# Mutating a nanobody against a Costars domain-containing protein

The target was a Costars domain-containing protein from Agaricomycetidae, or possibly one domain of it.

Target sequence: MMISLEEQIQNLVDIIKEHGSPSDDGKLSITFGNLLSKTHSDALNMTLRKAKKKGNISFDGEILMQGRKVSGRNPEADDDVQIVLLNEEVK

Starting nanobody, numbered sequentially along the chain: EVQLVESGGGLVQAGGSLRLFCAASGFTLSTYDVAWLRQAPGKRREWVAMIYKNGGPDYADSVKDRFTISRDNAKNTVSLQMNSLKPEDTAIYFCAAEGRGPGGSGVYYVHWGQGTQVTVSS

Predicted structure:
Amino acid sequence: MMISLEEQIQNLVDIIKEHGSPSDDGKLSITFGNLLSKTHSDALNMTLRKAKKKGNISFDGEILMQGRKVSGRNPEADDDVQIVLLNEEVK
Amino acid sequence: EVQLVESGGGLVQAGGSLRLFCAASGFTLSTYDVAWLRQAPGKRREWVAMIYKNGGPDYADSVKDRFTISRDNAKNTVSLQMNSLKPEDTAIYFCAAEGRGPGGSGVYYVHWGQGTQVTVSS
Repeated sequence: MMISLEEQIQNLVDIIKEHGSPSDDGKLSITFGNLLSKTHSDALNMTLRKAKKKGNISFDGEILMQGRKVSGRNPEADDDVQIVLLNEEVK
Repeated sequence: EVQLVESGGGLVQAGGSLRLFCAASGFTLSTYDVAWLRQAPGKRREWVAMIYKNGGPDYADSVKDRFTISRDNAKNTVSLQMNSLKPEDTAIYFCAAEGRGPGGSGVYYVHWGQGTQVTVSS
């Protein structure tokens, strides 16, 4: 029923390893939009924030959200934000 | 119609307090993660706080221990208690509700309010 933070982060890392692509520096990355389509997590933003703090991943920002559906504000979408795998070892 | 409306903003002196409210109509906030964000003139949008649908609150480091986010499912609202306010907290504050909606079936969407101004004078 309840899975640990470590398991949640491991699932995130596994998705990046399976579905990610090499970035310019050779590290695996996935866009936030693609991550959304691969995960079933109801705790995705919590997992992303904790994984970033632990050093497993990096991305620009703190909390990622799809863009506003209000006219004129589409440039604030986070769908293209790259989530980069830094350390696949989950402690 | 689906709406989020922020309220509670205003002018306050440094060291003071304000409580912001985020009220939803046309949908149920309890099934969403709810965030507060802020944007000062000429600056990028900054995340402030989050309350998860199945968990407790989370805060940006710059507001930790000064701000408290709370959820009131009976009123379909989320609030942000802001204490020990600083001039640097001056911004338009927005709430946003995000999640996969009922059933969790792959549609990820965000509802945004229009914002409420908070001005902290020194």

All structures and effects on binding were computed predictions, not measurements.

1. Lys53Ser removed a CDR2 lysine that formed a salt bridge with target Asp42. Its predicted effect was to leave binding about as it was, so the starting nanobody remained the current lead. Ser53 made no lasting contact, but new interactions, including a salt bridge from binder Arg44 to target Glu76, may have compensated.

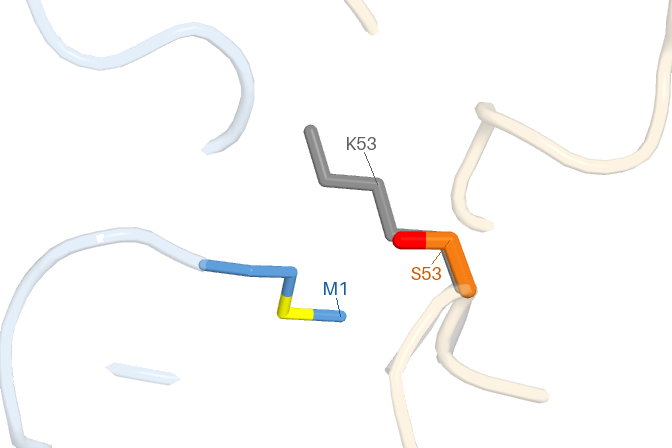
Lys53Ser near target Met1, with the old binder overlaid on the new pose (old side chain gray, new orange, target blue). Each close-up shows one of several predicted models, with close polar atoms joined by dashes; the description keeps to bonds found in a majority of the models.

2. Glu98Trp replaced a CDR3 glutamate hydrogen-bonded to target Asn45. The variant was predicted to bind about as well and was not kept. Trp98 lay against target Asn45, Ile63 and Met65, apparently an even trade of polar bonding for packing.

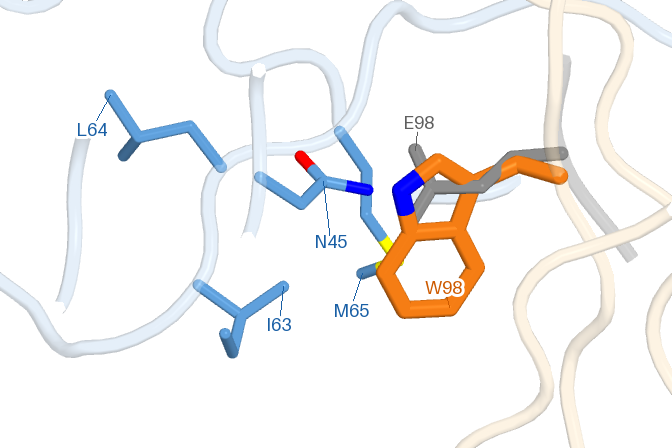
Glu98Trp with target Asn45, Ile63 and Met65.

3. Arg100Gly/Gly104Thr/Tyr108Gly altered CDR3, where Arg100 bonded to the backbone of target Thr39, Gly104 had no stable partner and Tyr108 touched target Leu36. Scoring suggested essentially unchanged binding, and the current lead stayed. Gly100 and Thr104 only grazed the target, but new hydrogen bonds from Glu98 and the Gly108 backbone to target Gln66 perhaps offset the losses.

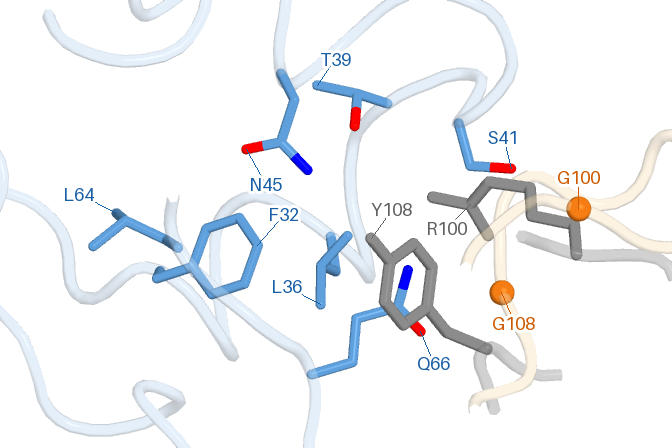
Tyr108Gly and Arg100Gly with target Leu36, Thr39, Ser41 and Gln66.

4. Val110Thr changed a CDR3 valine resting against target Met65 and Gln66. In silico, it raised affinity, and this design became the current lead. Thr110 only brushed target Gln66, while binder Met50 gained contact with target Asn45. A hydroxyl may suit this partly polar spot better than a methyl, though the contacts gave no clear explanation.

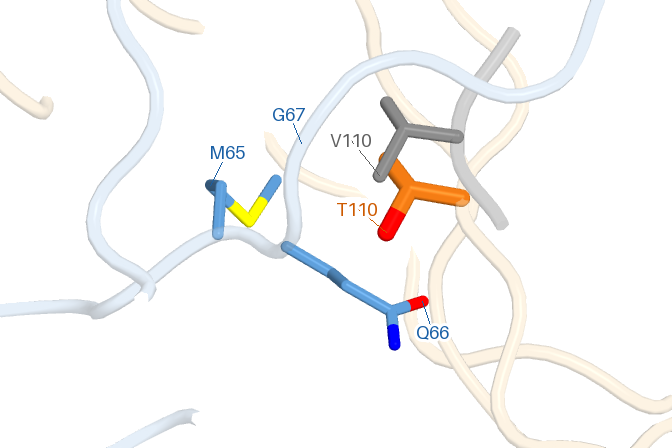
Val110Thr with target Met65, Gln66 and Gly67.

5. Asp33Leu/Tyr52Arg/Arg100His spanned all three CDRs. Asp33 had grazed target Asn45, Tyr52 touched target Met46, and Arg100 lay against target His40 while bonding to the Thr39 and Ser41 backbones. The computed binding outlook was strongly negative. The pose shifted, with Leu33 meeting target Ala43, Arg52 still on Met46, and His100 engaging target His40, Ser41 and Asp42. A charge beside methionine may have been costly, but no mutation could be singled out.

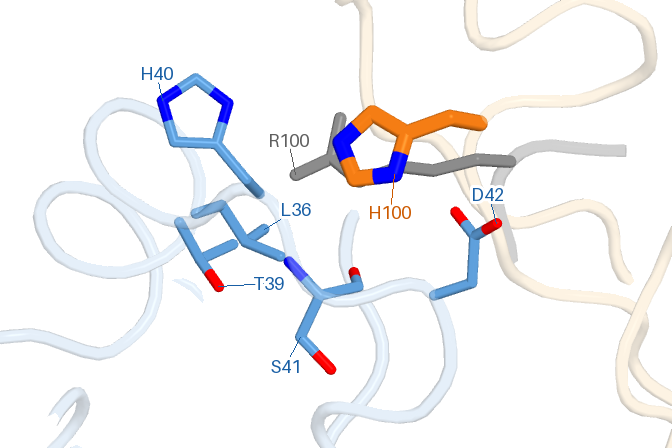
Arg100His with target Thr39, His40, Ser41 and Asp42.

6. Asp58Glu/Arg100Thr/Tyr108Phe changed the CDR2 aspartate paired with target Arg49, the backbone-binding arginine, and the tyrosine touching target Leu36 and Leu44. With these mutations, the modelled binder appeared to bind less tightly. Glu58 formed salt bridges with target Arg49 and Lys50, and Phe108 kept Leu36, but Thr100 hardly reached the target. Lost hydrogen bonds, including that from binder Tyr59 to target Arg49, may have outweighed the gains.

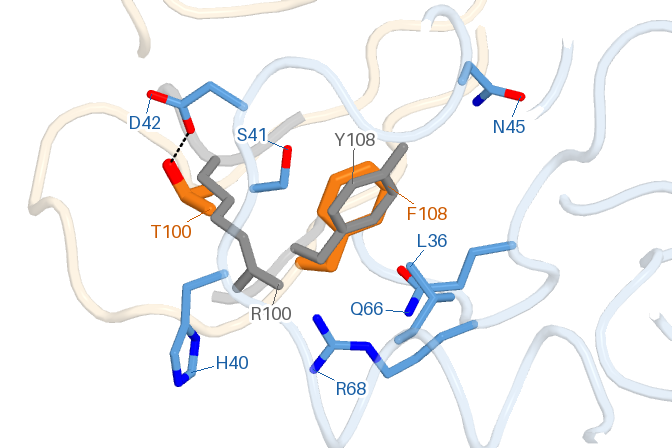
Tyr108Phe and Arg100Thr with target Leu36, Asp42 and Gln66.

7. Met50Val/Lys53Leu/Tyr59Phe altered CDR2, where Met50 touched target Asn45 and Ile63, Lys53 paired with target Asp42, and the Tyr59 backbone bonded to target Arg49. The predicted effect was to weaken binding. Val50 retained only Ile63, Leu53 could not form the salt bridge, and Phe59 lost steady contact. Any of these losses could have contributed.

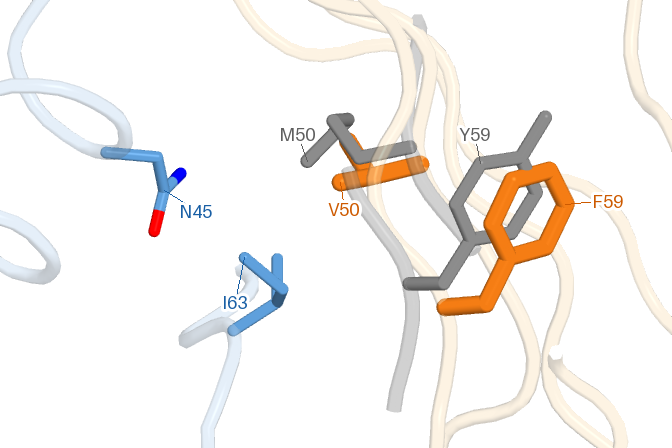
Met50Val and Tyr59Phe with target Asn45 and Ile63.

8. Ala96Leu enlarged a CDR3 residue that just reached target Met65. The variant was predicted to bind worse. Leu96 pressed against that methionine, but binder Glu98 lost its own contact there and binder Met50 left target Asn45. The extra bulk probably displaced useful neighbours.

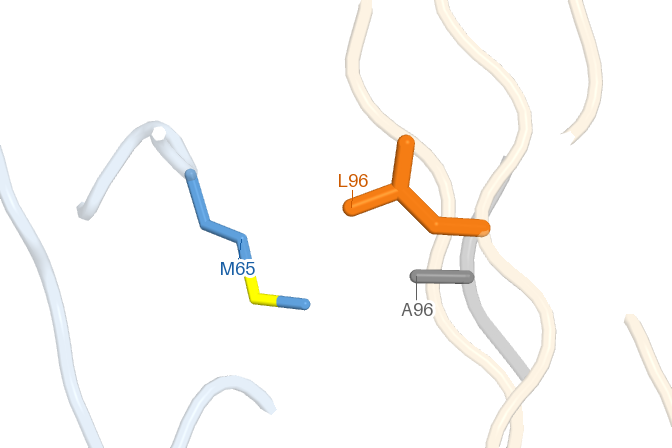
Ala96Leu with target Met65.

9. Arg100His, now alone, replaced the arginine holding the target loop from Thr39 to Ser41. Scoring suggested little change in binding, and the mutation was not kept. His100 touched target Asp42, and a new backbone bond between binder Trp112 and target Ser71 may have compensated. Design 5's decline therefore probably came from its other mutations or their combination.

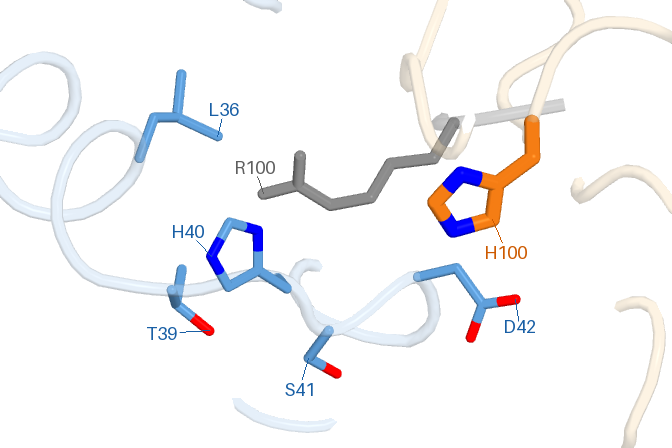
Arg100His with target Leu36 and the Thr39 to Asp42 loop.

10. Tyr108Gly removed the ring lying against target Leu36 and Leu44. In silico, it lowered affinity. Gly108 had no persistent contact, suggesting that the lost packing mattered. In design 3, the same mutation had come with new hydrogen bonds to target Gln66, which did not appear here.

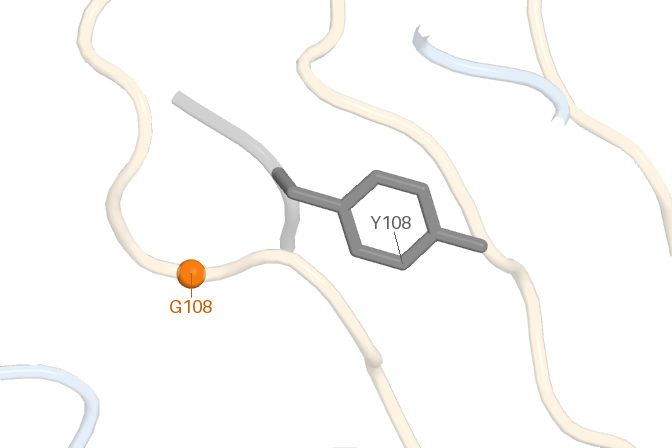
Tyr108Gly, with the old binder overlaid on the new pose and no target residue near enough to draw.

11. Thr31Ser/Asn54Phe/Glu98Met changed a CDR1 threonine without a stable partner, a CDR2 asparagine grazing target Asp42, and the glutamate contacting target Asn45 and Met65. The computed binding outlook was positive, and all three joined Val110Thr in the current lead. Ser31 stayed free, Phe54 lay against target Met1 and Asp42, and Met98 kept the Met65 contact, while binder Asp33 took over hydrogen bonding to Asn45. Added nonpolar packing plausibly helped, though the contributions were not separated.

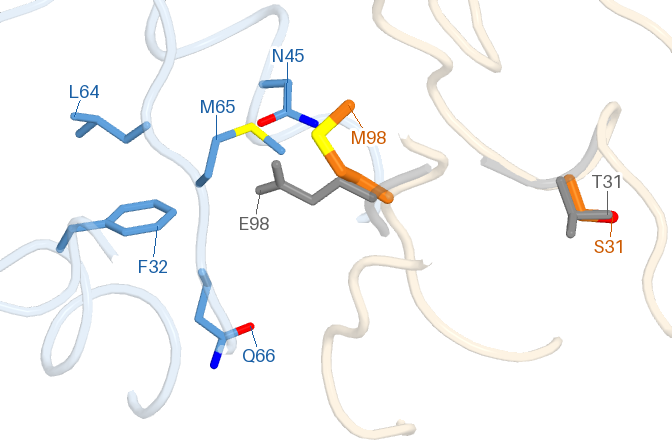
Glu98Met and Thr31Ser with target Phe32, Asn45 and Met65.

12. Tyr52Arg/Phe54Val/Thr110Val replaced the tyrosine on target Asn45 and Met46, the phenylalanine on target Met1 and Asp42, and the threonine now bonded to the backbone of target Gln66. The modelled binder appeared to bind far less tightly. No reliable pose emerged, so contacts could not explain the result, although Tyr52Arg had also featured in design 5's steep decline.

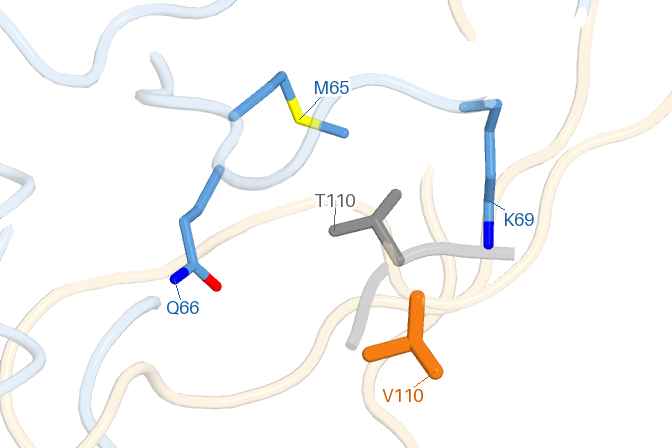
Thr110Val with target Met65, Gln66 and Lys69, the variant overlaid on the earlier pose.

13. Met98Val shortened a side chain touching target Met65. Its predicted effect was to weaken binding. Val98 kept that contact, but the binder's framework Arg45 lost its hold on target Met65, Glu76 and Asp78. Unlike glutamate, tryptophan or methionine, a short, branched residue here may have changed how the framework sat.

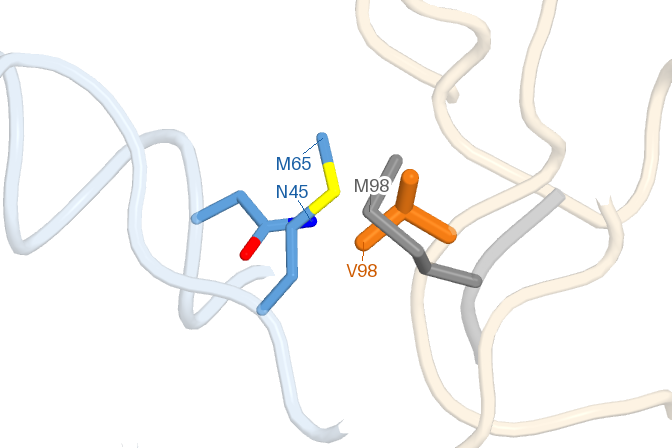
Met98Val with target Asn45 and Met65.

14. Lys53Tyr/Phe54Trp/Arg100Ser changed two CDR2 residues contacting target Asp42 and the arginine holding the adjoining target backbone. The variant was predicted to bind far worse. Tyr53 touched Asp42 without a salt bridge, Trp54 moved to target Met46, and Ser100 lost the backbone bonds. Each positive charge had been dispensable alone, but removing both near an aspartate, or enlarging the ring at 54, may have been too much.

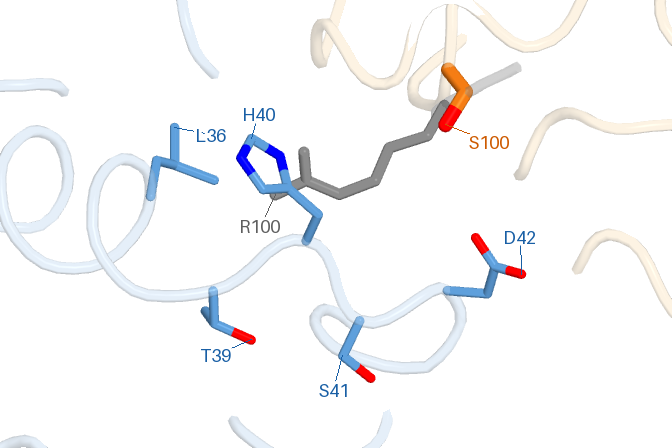
Arg100Ser with target Thr39, His40, Ser41 and Asp42.

15. Phe54Trp/Asp58Ala/Tyr108Gln replaced the ring on target Met1 and Asp42, the charged partner of target Arg49, and the tyrosine contacting target Leu36, Asn45 and Gln66. Scoring suggested much poorer binding. Trp54 met target Met2, Asp42 and Ala43, and Gln108 hydrogen-bonded to Gln66. However, Ala58 merely touched Arg49, and binder Arg45 lost target Asp78, so broken salt bridges were a plausible cause.

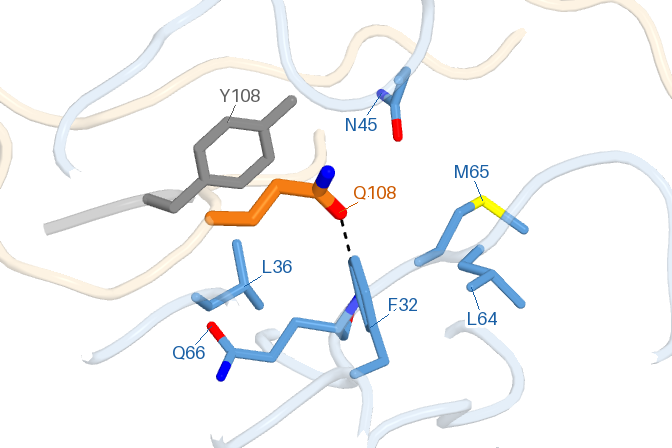
Tyr108Gln with target Leu36, Asn45 and Gln66.

16. Lys53Ser/Pro102Leu/Val107Ser changed the lysine paired with target Asp42 and two CDR3 residues without lasting contacts. In silico, affinity fell sharply. Ser53 only skimmed Asp42, Leu102 and Ser107 found no partners, and binder Gln114 lost its bond to target Arg73. Since Lys53Ser was neutral in design 1, either the CDR3 mutations may have disturbed that loop or the salt bridge may have become more important.

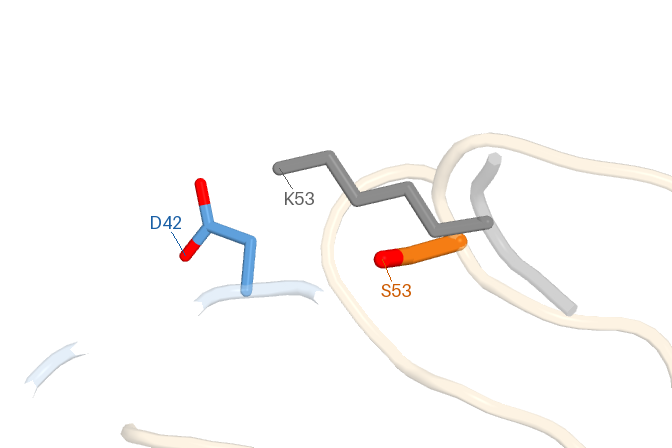
Lys53Ser with target Asp42.

The best overall was design 11, carrying Thr31Ser/Asn54Phe/Glu98Met/Val110Thr. It was predicted to bind far better than the starting nanobody, with moderate confidence in its interface.

Final sequence: EVQLVESGGGLVQAGGSLRLFCAASGFTLSSYDVAWLRQAPGKRREWVAMIYKFGGPDYADSVKDRFTISRDNAKNTVSLQMNSLKPEDTAIYFCAAMGRGPGGSGVYYTHWGQGTQVTVSS

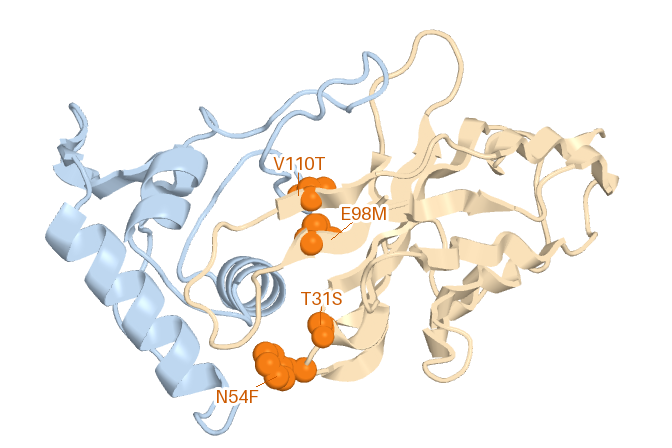
The final complex, with the target pale blue, the binder pale orange and mutated side chains as orange spheres.

The predictions favored a binder that covered target Ile63 and Met65 with nonpolar side chains (Trp47, Met50, Met98 and Trp112) and set aromatic rings at 52, 54 and 108 against target Met46, Met1 and Leu36, respectively. Around these, binder Arg45, Lys53 and Asp58 supplied charges complementary to target Asp78, Asp42 and Arg49. A small polar threonine at 110, beside target Gln66, was the only gain traced to a single mutation, while position 100 accepted arginine or histidine. The predictions disfavored leucine's bulk at 96, valine at 98 and uncompensated loss of the ring at 108. They also argued against arginine at 52, tryptophan at 54 and replacing Asp58, although those were seen only in combinations.